The surface this binder covers on the DUF4265 domain-containing protein runs from an exposed strand edge, beside a proline-rich loop, across a patch of aromatic and aliphatic side chains bordered by charged residues.

Target sequence: MTNPEGSYVKVHFRLEIEDDWPPASVESLWAVDHGDGTARLDNIPWFVRGIACGDIVTTEPDEEGVRWAGEVVRRSENCTIRLIVFRDGGSGAARQSVINAFHELGVCGEGIERFGMVALDVPPTADLTKVQRLLNHGVAKEWWDMEEGCVTAQWRAVSAG

Starting minibinder, 69 residues: KIYLDSDNLDENFSFEEVVQILYFLFKKRSPKTVIRLVLFYGRIFNASYEEKVEVLEKLGLGDLIKKLR

Backbone model:
């Protein structure tokens, strides 16, 4: 095992920039360093796409020792879903209620007050049909706007059906 | 240049920065979506009318100012 005492490091991801915009260019996430040039992500990614909590990525230190993420070498099979929560004026209580509702379906969630957002970490063991049904219902009710930050083939098969 | 640090996501982002980040990162560019974001975050940040106008102009969306009612 590569991390018996919790050797946590920050891993930096370059965000997609279109037409030199937006002003945000980097997201850093906590990860467990394996000591072999890879690290396992230990945060729900908030903005970077194509990455989920539990994914193992290569890391490449730059000249200043900053670890940059490279390729995904193993996927956790978790999905990352992000919500902008409009319900009840975007209150903290509304976000907590959303997190609790998805937790009952086996999904972990975290809120960001400054952005009025909830990020969801959907494991492959969750009932993806029920998760998608609740997500779609909330979009239709204008309770939230949603983005699929990272999804699996299993998730997509449910959407197609 | 903005760094989004997992430990500091709730720190010191202005109304304008939040709207700009979400507009591009969520890739939602319809006029309805933009106005919804500006009004929603304007309320949360207690942004003035002038601040709402400024963010629309910086996004090149000055023609939507009339919808800020």
């Amino acid at each position: 095992m590569t991390n018996p005492e919790g050797s946590y490091v920050k891993v930096h991801f370059r965000l997609e920039i279109e037409d030199d915009w937006p002003p945000a260019s980097v997201e850093s996430l906590w990860a467990v360093d394996h000591g072999d040039g890879t690290a396992r992500l230990d945060n729900i990614p908030w903005f970077v796409r194509g990455i989920a909590c539990g994914d193992i990525v290569t890391t490449e230190p730059d000249e200043e020792g900053v670890r940059w993420a490279g390729e995904v070498v193993r996927r956790s099979e978790n999905c990352t879903i992000r919500l902008i929560v409009f319900r009840d004026g975007g209150s903290g209580a509304a976000r907590q209620s959303v997190i609790n509702a998805f937790h009952e379906l086996g999904v972990c969630g975290e809120g960001i007050e400054r952005f009025g957002m909830v990020a969801l970490d959907v494991p492959p063991t969750a009932d993806l049909t029920k998760v998608q049904r609740l997500l779609n219902h909330g979009v239709a009710k204008e309770w939230w706007d949603m983005e699929e930050g990272c999804v699996t083939a299993q998730w997509r098969a449910v959407s197609a059906g | 240049k903005i760094y989004l640090d997992s430990d500091n996501l709730d720190e010191n982002f202005s109304f304008e920065e939040v709207v700009q980040i979400l507009y591009f990162l969520f890739k939602k560019r319809s006029p309805k979506t933009v106005i919804r974001l500006v009004l929603f975050y304007g309320r949360i940040f207690n942004a003035s009318y002038e601040e709402k106008v400024e963010v629309l102009e910086k996004l090149g969306l000055g023609d939507l100012i009339k919808k800020l009612r």

The binder's first strand pairs with the target backbone from Pro23 to Ser28. The following loop and first helix cover target Phe47, Ile84 and Phe115, while the second helix reaches target Phe86 and Glu142. All structures here are computed, and every effect on binding is a prediction from the modelled interface rather than a measurement. Each mutant is made from, and compared with, the best design so far, which I call the template.

The first mutant changes binder phenylalanine 13 to histidine and is predicted to bind more weakly. In the template, this loop residue rests against target Arg114 and Phe115. A smaller, more polar ring may cover them less well, but the mutant cannot be placed reliably enough to check.

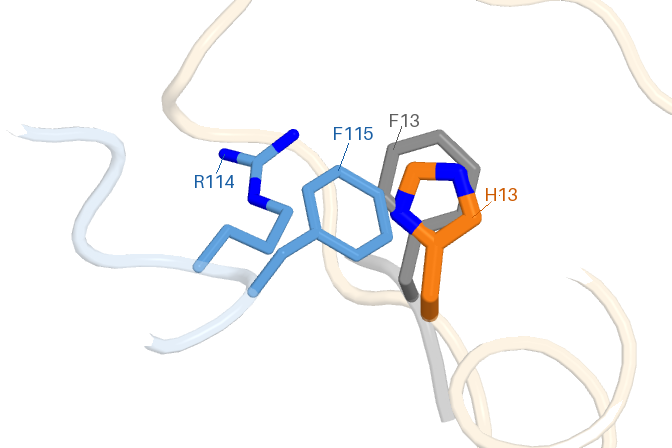
Phenylalanine 13 to histidine beside target Arg114 and Phe115, with the old side chain gray, the new one orange and the target's residues blue. Here and below, any dashes link polar atoms that lie close in one sampled model; the discussion ignores those that don't recur across predictions.

Changing isoleucine 2 to asparagine, in the binder's first strand, lowers predicted affinity. Ile2 lies against target Pro23 and Ala24 while its backbone pairs with Pro23 and Ser25. Asparagine pairs with target Ser25 and Val26 instead and gives up the packing, as might be expected of a polar amide on a nonpolar spot. Binder Asp10 also loses its hydrogen bonds to the target backbone.

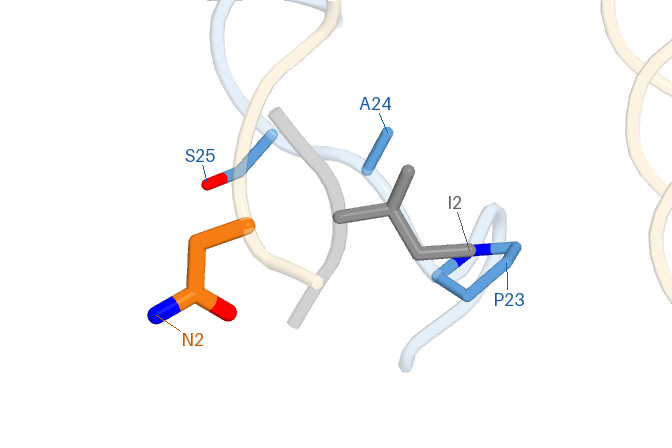
Isoleucine 2 to asparagine, with target Pro23, Ala24 and Ser25.

A double mutant, leucine 9 to proline with phenylalanine 40 to tryptophan, is predicted to bind worse. Binder Leu9 reaches from its loop to target Trp46, Phe47 and Ile112, whereas proline only grazes Arg114. In the second helix, Trp40 keeps target Gly89 but loses Phe86 and Gly90. Both substitutions give up packing, so either could be responsible.

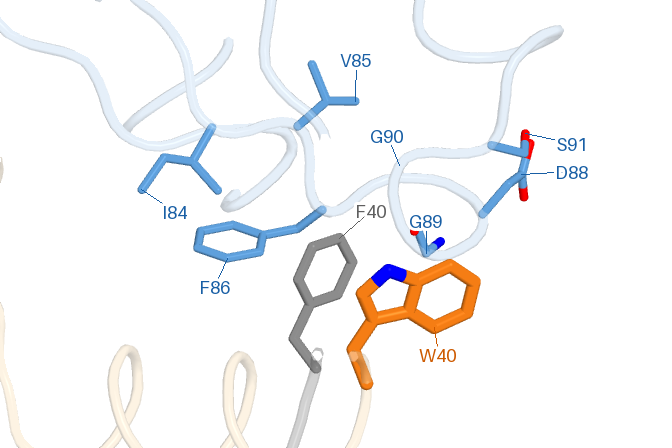
Phenylalanine 40 to tryptophan, near target Phe86, Gly89 and Gly90.

With isoleucine 2 to methionine, predicted affinity falls. Methionine keeps the same backbone pairing and still touches target Pro23 and Ala24, so the contacts do not explain the loss. Taken with the asparagine result, it may mean that this strand position prefers a rigid, beta-branched side chain.

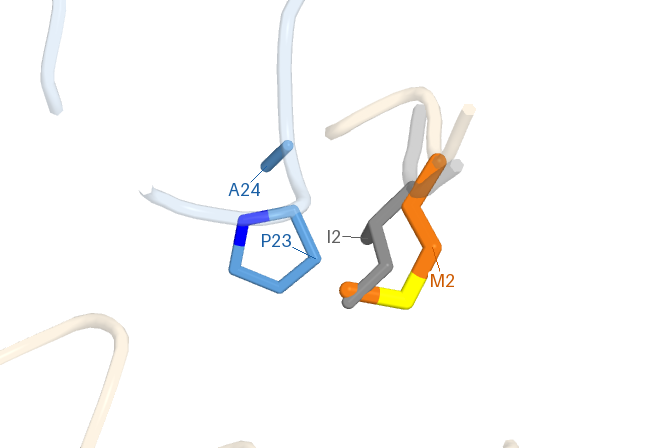
Isoleucine 2 to methionine, against target Pro23 and Ala24.

Taking phenylalanine 26 to isoleucine gives a mutant predicted to bind more weakly. Phe26 ends the binder's first helix and sits among target Arg82, Ile84, Met117 and Glu147. A shorter, branched side chain plausibly cannot fill that space, though the mutant's position is too uncertain to show it.

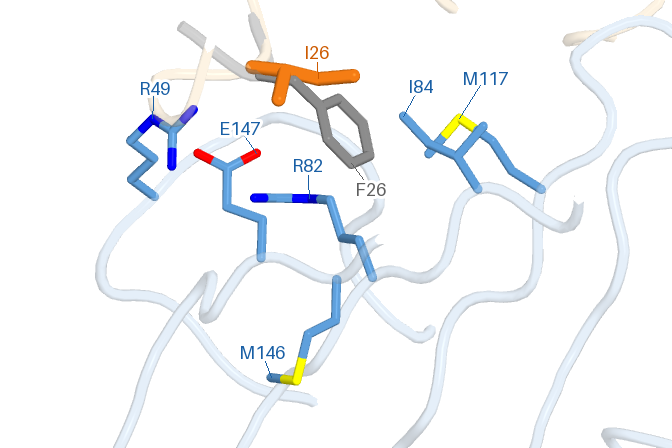
Phenylalanine 26 to isoleucine, among target Arg82, Ile84, Met117 and Glu147.

Changing tyrosine 41 to phenylalanine, in the second helix, gives a mutant predicted to bind far more tightly. Tyrosine touches target Phe115 and hydrogen bonds to its backbone. Phenylalanine loses that bond but lies against both Phe115 and Gly116, and binder Leu22 now reaches target Met117. A likely reading is that the hydroxyl costs more to bury than its bond repays, and the ring settles better without it. This mutant becomes the template.

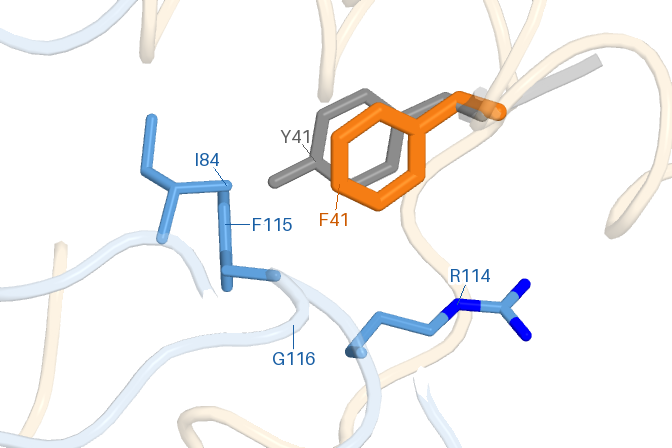
Tyrosine 41 to phenylalanine, with target Ile84, Arg114, Phe115 and Gly116.

At the same position, phenylalanine 41 to arginine makes predicted affinity fall sharply. Arginine leaves target Phe115 and Gly116 for Phe86, touching it and bonding to its backbone, while binder Leu22 loses target Ile84. Together with the tyrosine comparison, this suggests a site where a nonpolar ring is worth more than a hydrogen bond.

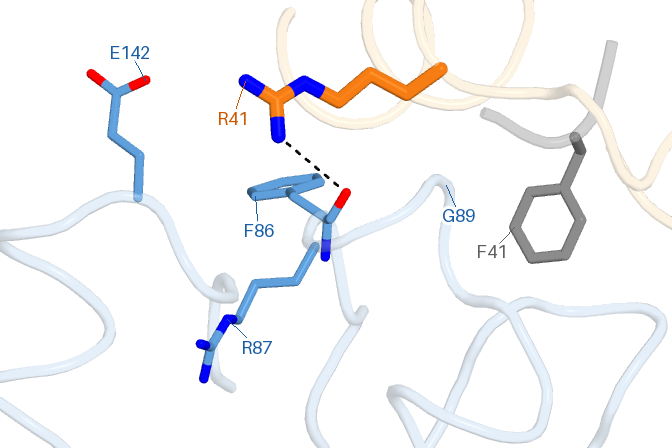
Phenylalanine 41 to arginine, with the old binder laid onto the new pose near target Phe86, Arg87, Gly89 and Glu142.

The mutant carrying aspartate 10 to tyrosine is predicted to bind far worse. In this template, the loop aspartate only brushes target Ile112, Glu113 and Arg114, and tyrosine finds no lasting partner. Elsewhere, binder Ser6 loses target Leu29, binder Leu22 loses target Met117, and the strand pairing shifts. Such light local contacts hardly explain so large a drop; perhaps the bulky ring disturbs the loop and how the binder sits.

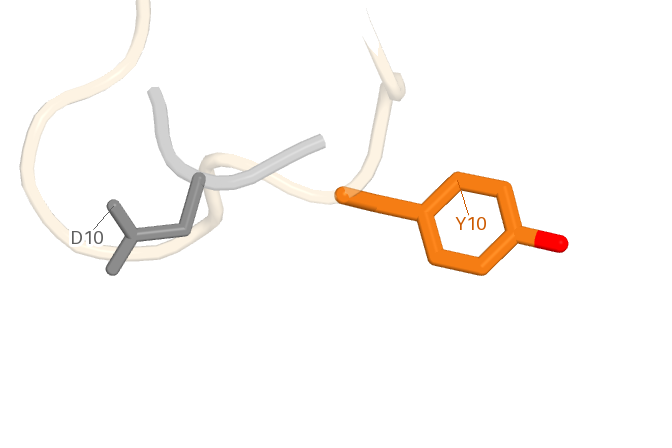
Aspartate 10 to tyrosine, with the old binder laid onto the new pose and no target residue near enough to draw.

Combining leucine 25 to valine with isoleucine 44 to lysine raises predicted affinity. In the first helix, Val25 keeps the contact with target Phe47 but drops a backbone hydrogen bond to Arg49. In the second, Ile44 hardly reaches target Gly89, whereas lysine lies along Glu113, forming a salt bridge and bonding to its backbone, despite the positive target Arg95 nearby. The new charge pair is a tempting explanation, but neither substitution is tested alone. Both are carried into the template.

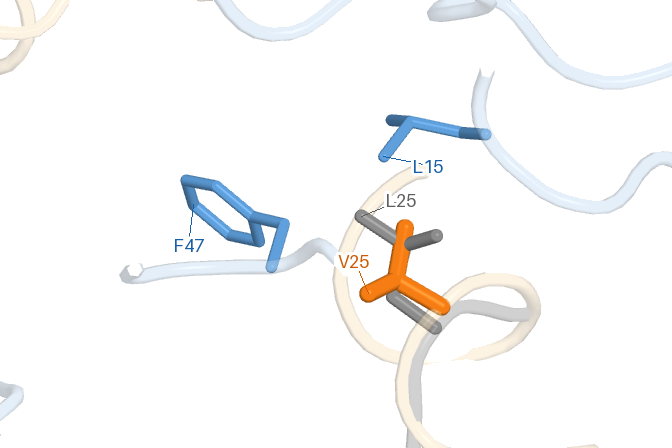
Leucine 25 to valine, beside target Leu15 and Phe47.

Pairing aspartate 7 to tryptophan with arginine 36 to serine lowers predicted affinity steeply. Binder Asp7, in the loop after the strand, makes a salt bridge to target Lys10 and a hydrogen bond to Trp30; tryptophan merely leans on Trp30. In the second helix, Ser36 still touches target Phe86 but loses arginine's salt bridge and backbone bond to Glu142. Removing charge pairs at separate parts of the interface probably explains the drop, in unknown shares.

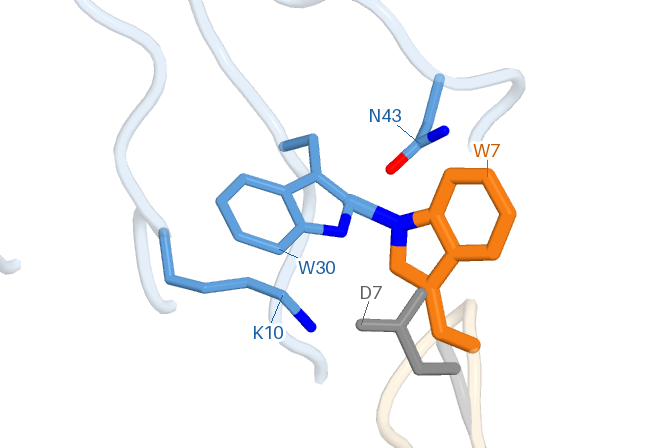
Aspartate 7 to tryptophan, with target Lys10, Trp30 and Asn43.

With phenylalanine 24 to aspartate and lysine 27 to arginine, the design is predicted to bind more weakly. Phe24, on the first helix, covers target Trp21 and Pro22, while aspartate retains only Pro22. Just past that helix, Lys27 forms salt bridges to target Glu16 and Glu18, while arginine keeps only Glu16. Lost aromatic packing and poorer charge pairing could each contribute.

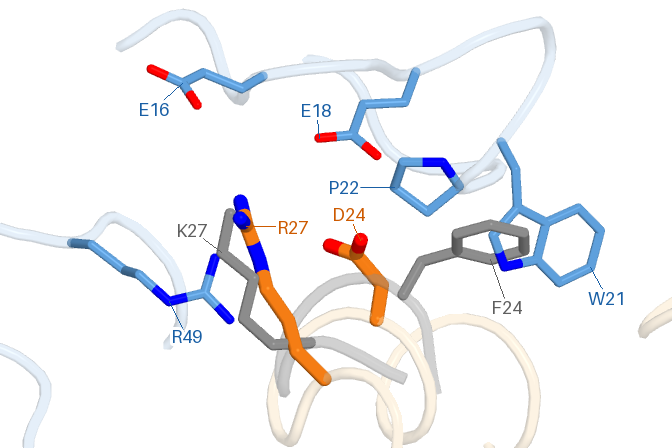
Lysine 27 to arginine and phenylalanine 24 to aspartate, with target Glu16, Glu18, Trp21, Pro22 and Arg49.

Changing aspartate 10 to asparagine leaves predicted affinity about the same. In the current template, Asp10 hydrogen bonds to the backbone of target Glu113 and Arg114, and asparagine preserves those bonds, though with less packing. Set beside the tyrosine mutant, this suggests that compact size and hydrogen bonding matter more here than charge. The template keeps aspartate.

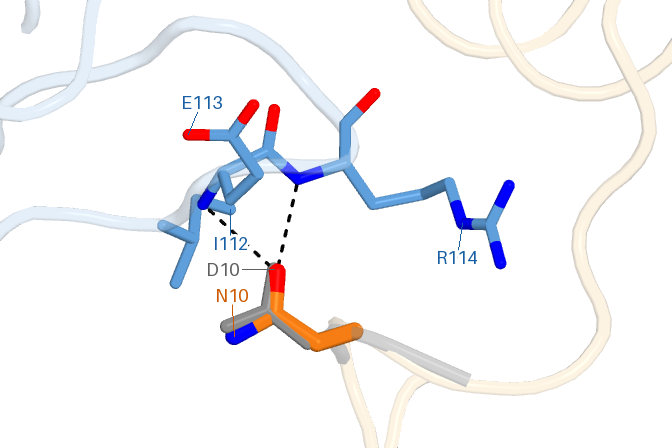
Aspartate 10 to asparagine, alongside target Ile112, Glu113 and Arg114.

Serine 6 to arginine together with lysine 58 to glutamate gives a mutant predicted to bind worse. Binder Ser6 extends the strand pairing by bonding to the backbone of target Ser28, and it touches Leu29. Arginine trades these for contacts that include target Trp46 and a salt bridge to Glu110, while binder Ile2 loses target Pro23. Position 58, in the third helix, has no lasting target contact with either residue. Disturbed pairing seems the likelier cause, although the charge reversal cannot be excluded.

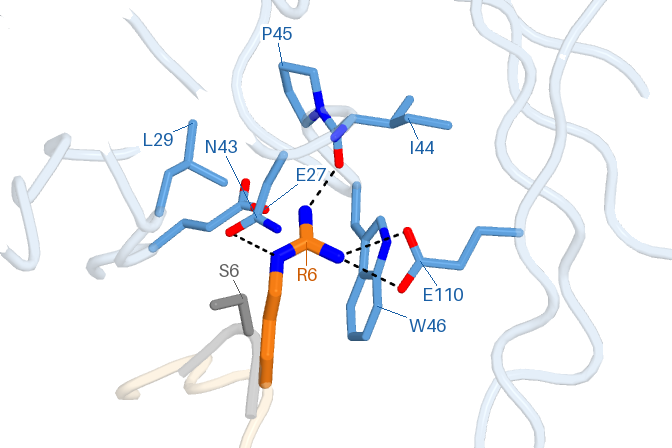
Serine 6 to arginine, near target Leu29, Asn43, Trp46 and Glu110.

When serine 6 to arginine comes with phenylalanine 24 to aspartate, predicted affinity falls. Binder Arg6 forms salt bridges to target Glu27 and Glu110 but again lacks the bonds to Ser28. Binder Asp24 gains a backbone hydrogen bond to target Arg49 and leaves Trp21 and Pro22. The new polar contacts apparently do not make up for the lost pairing and packing, though the two effects cannot be separated.

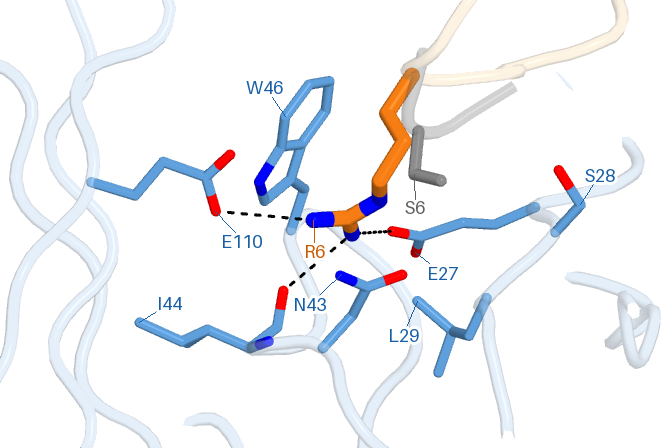
Serine 6 to arginine, with target Glu27, Ser28, Asn43, Trp46 and Glu110.

The combination of serine 6 to glutamine and phenylalanine 26 to tyrosine is predicted to bind more weakly. Glutamine bonds to target Glu27 and the Ile44 backbone but loses Ser28. Tyrosine adds hydrogen bonds to target Arg82 and the Trp46 backbone, and exchanges Ile84 for Phe47. Every mutant replacing binder Ser6 loses the pairing with target Ser28, which is suggestive, but each also carries a second substitution.

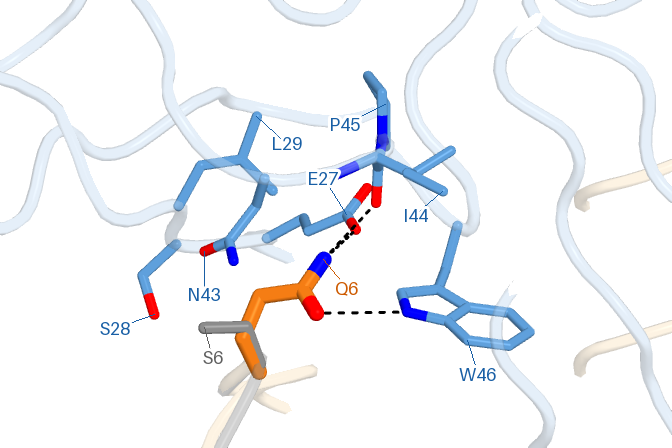
Serine 6 to glutamine, among target Glu27, Ser28, Leu29, Asn43 and Trp46.

On its own, lysine 27 to arginine is predicted to bind about as well as the template, which stays unchanged. Arginine remains against target Arg49, close to a like charge, and here loses the salt bridges to both Glu16 and Glu18. Those bridges therefore seem to add little, perhaps because they are exposed to water. This also points to binder Asp24 as the likelier problem when the two substitutions come together.

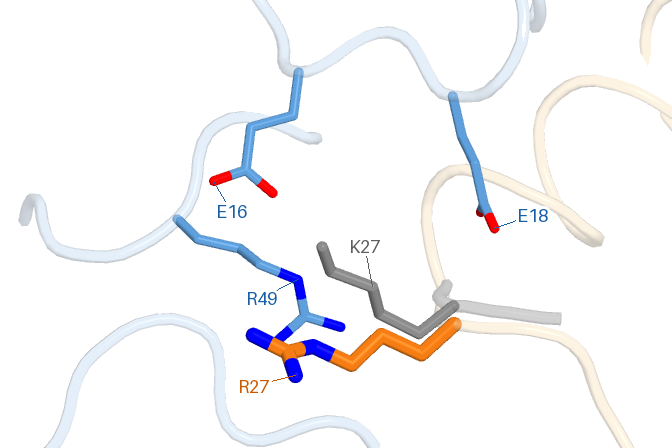
Lysine 27 to arginine, near target Glu16, Glu18 and Arg49.

Arginine 29 to alanine plus arginine 36 to tyrosine yields a mutant predicted to bind far more weakly. Alanine, in the loop between the first two helices, removes a salt bridge to target Asp145. Tyrosine only skims target Glu142, without arginine's salt bridge, backbone bond or contact with Phe86. Both mutants that replace binder Arg36 suffer large predicted losses, hinting that it matters, although neither isolates it.

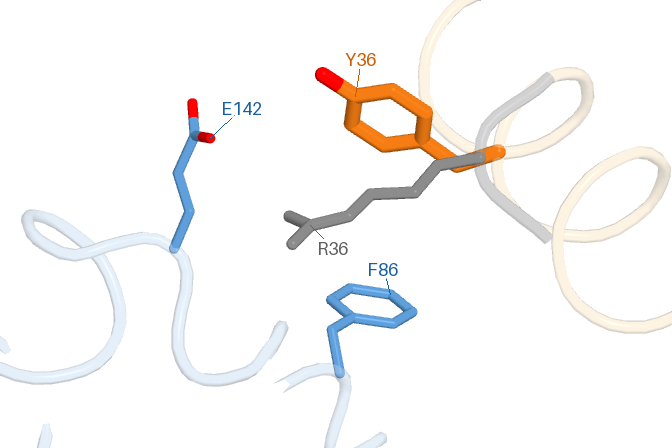
Arginine 36 to tyrosine, beside target Phe86 and Glu142.

The best design overall carries tyrosine 41 to phenylalanine, leucine 25 to valine and isoleucine 44 to lysine. It is predicted to bind far more tightly than the starting design, and its interface is modelled with confidence.

Final sequence: KIYLDSDNLDENFSFEEVVQILYFVFKKRSPKTVIRLVLFFGRKFNASYEEKVEVLEKLGLGDLIKKLR

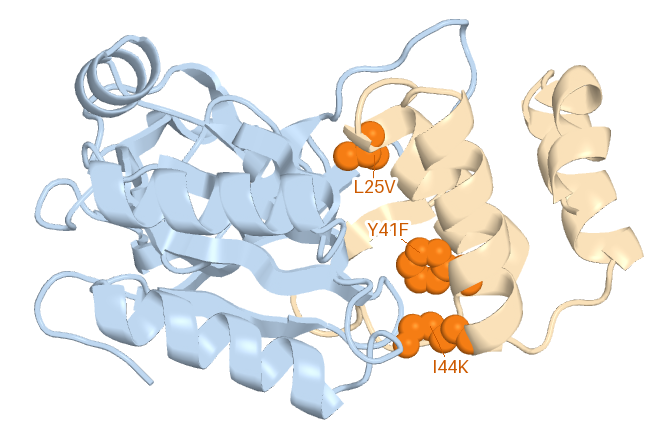
The whole final complex, with the target pale blue, the binder pale orange and the side chains that differ from the start as orange spheres.

For this target, the predictions favor a binder that pairs with the exposed strand and covers the neighboring hydrophobic patch with nonpolar side chains. Along the strand, that means beta-branched Ile2 and probably a small Ser6 to maintain the bonds to target Ser28. On the patch, the clearest preference is binder Phe41 against target Phe115 and Gly116. Binder Phe13 and Phe26 are also favored over the replacements tried, and double mutants give less direct support to Leu9, Phe24 and Phe40.

Around that core, the predictions favor a compact hydrogen-bonding residue, aspartate or asparagine, at binder position 10. They also support, though only through paired substitutions, keeping binder Asp7, Arg29 and Arg36 opposite target Lys10, Asp145 and Glu142, respectively, and combining Val25 with a Lys44 that reaches target Glu113. Binder position 27 accepts either lysine or arginine. What they disfavor is a hydroxyl or charge at position 41, a bulky ring at position 10, and new polar contacts gained at the expense of strand pairing or nonpolar packing.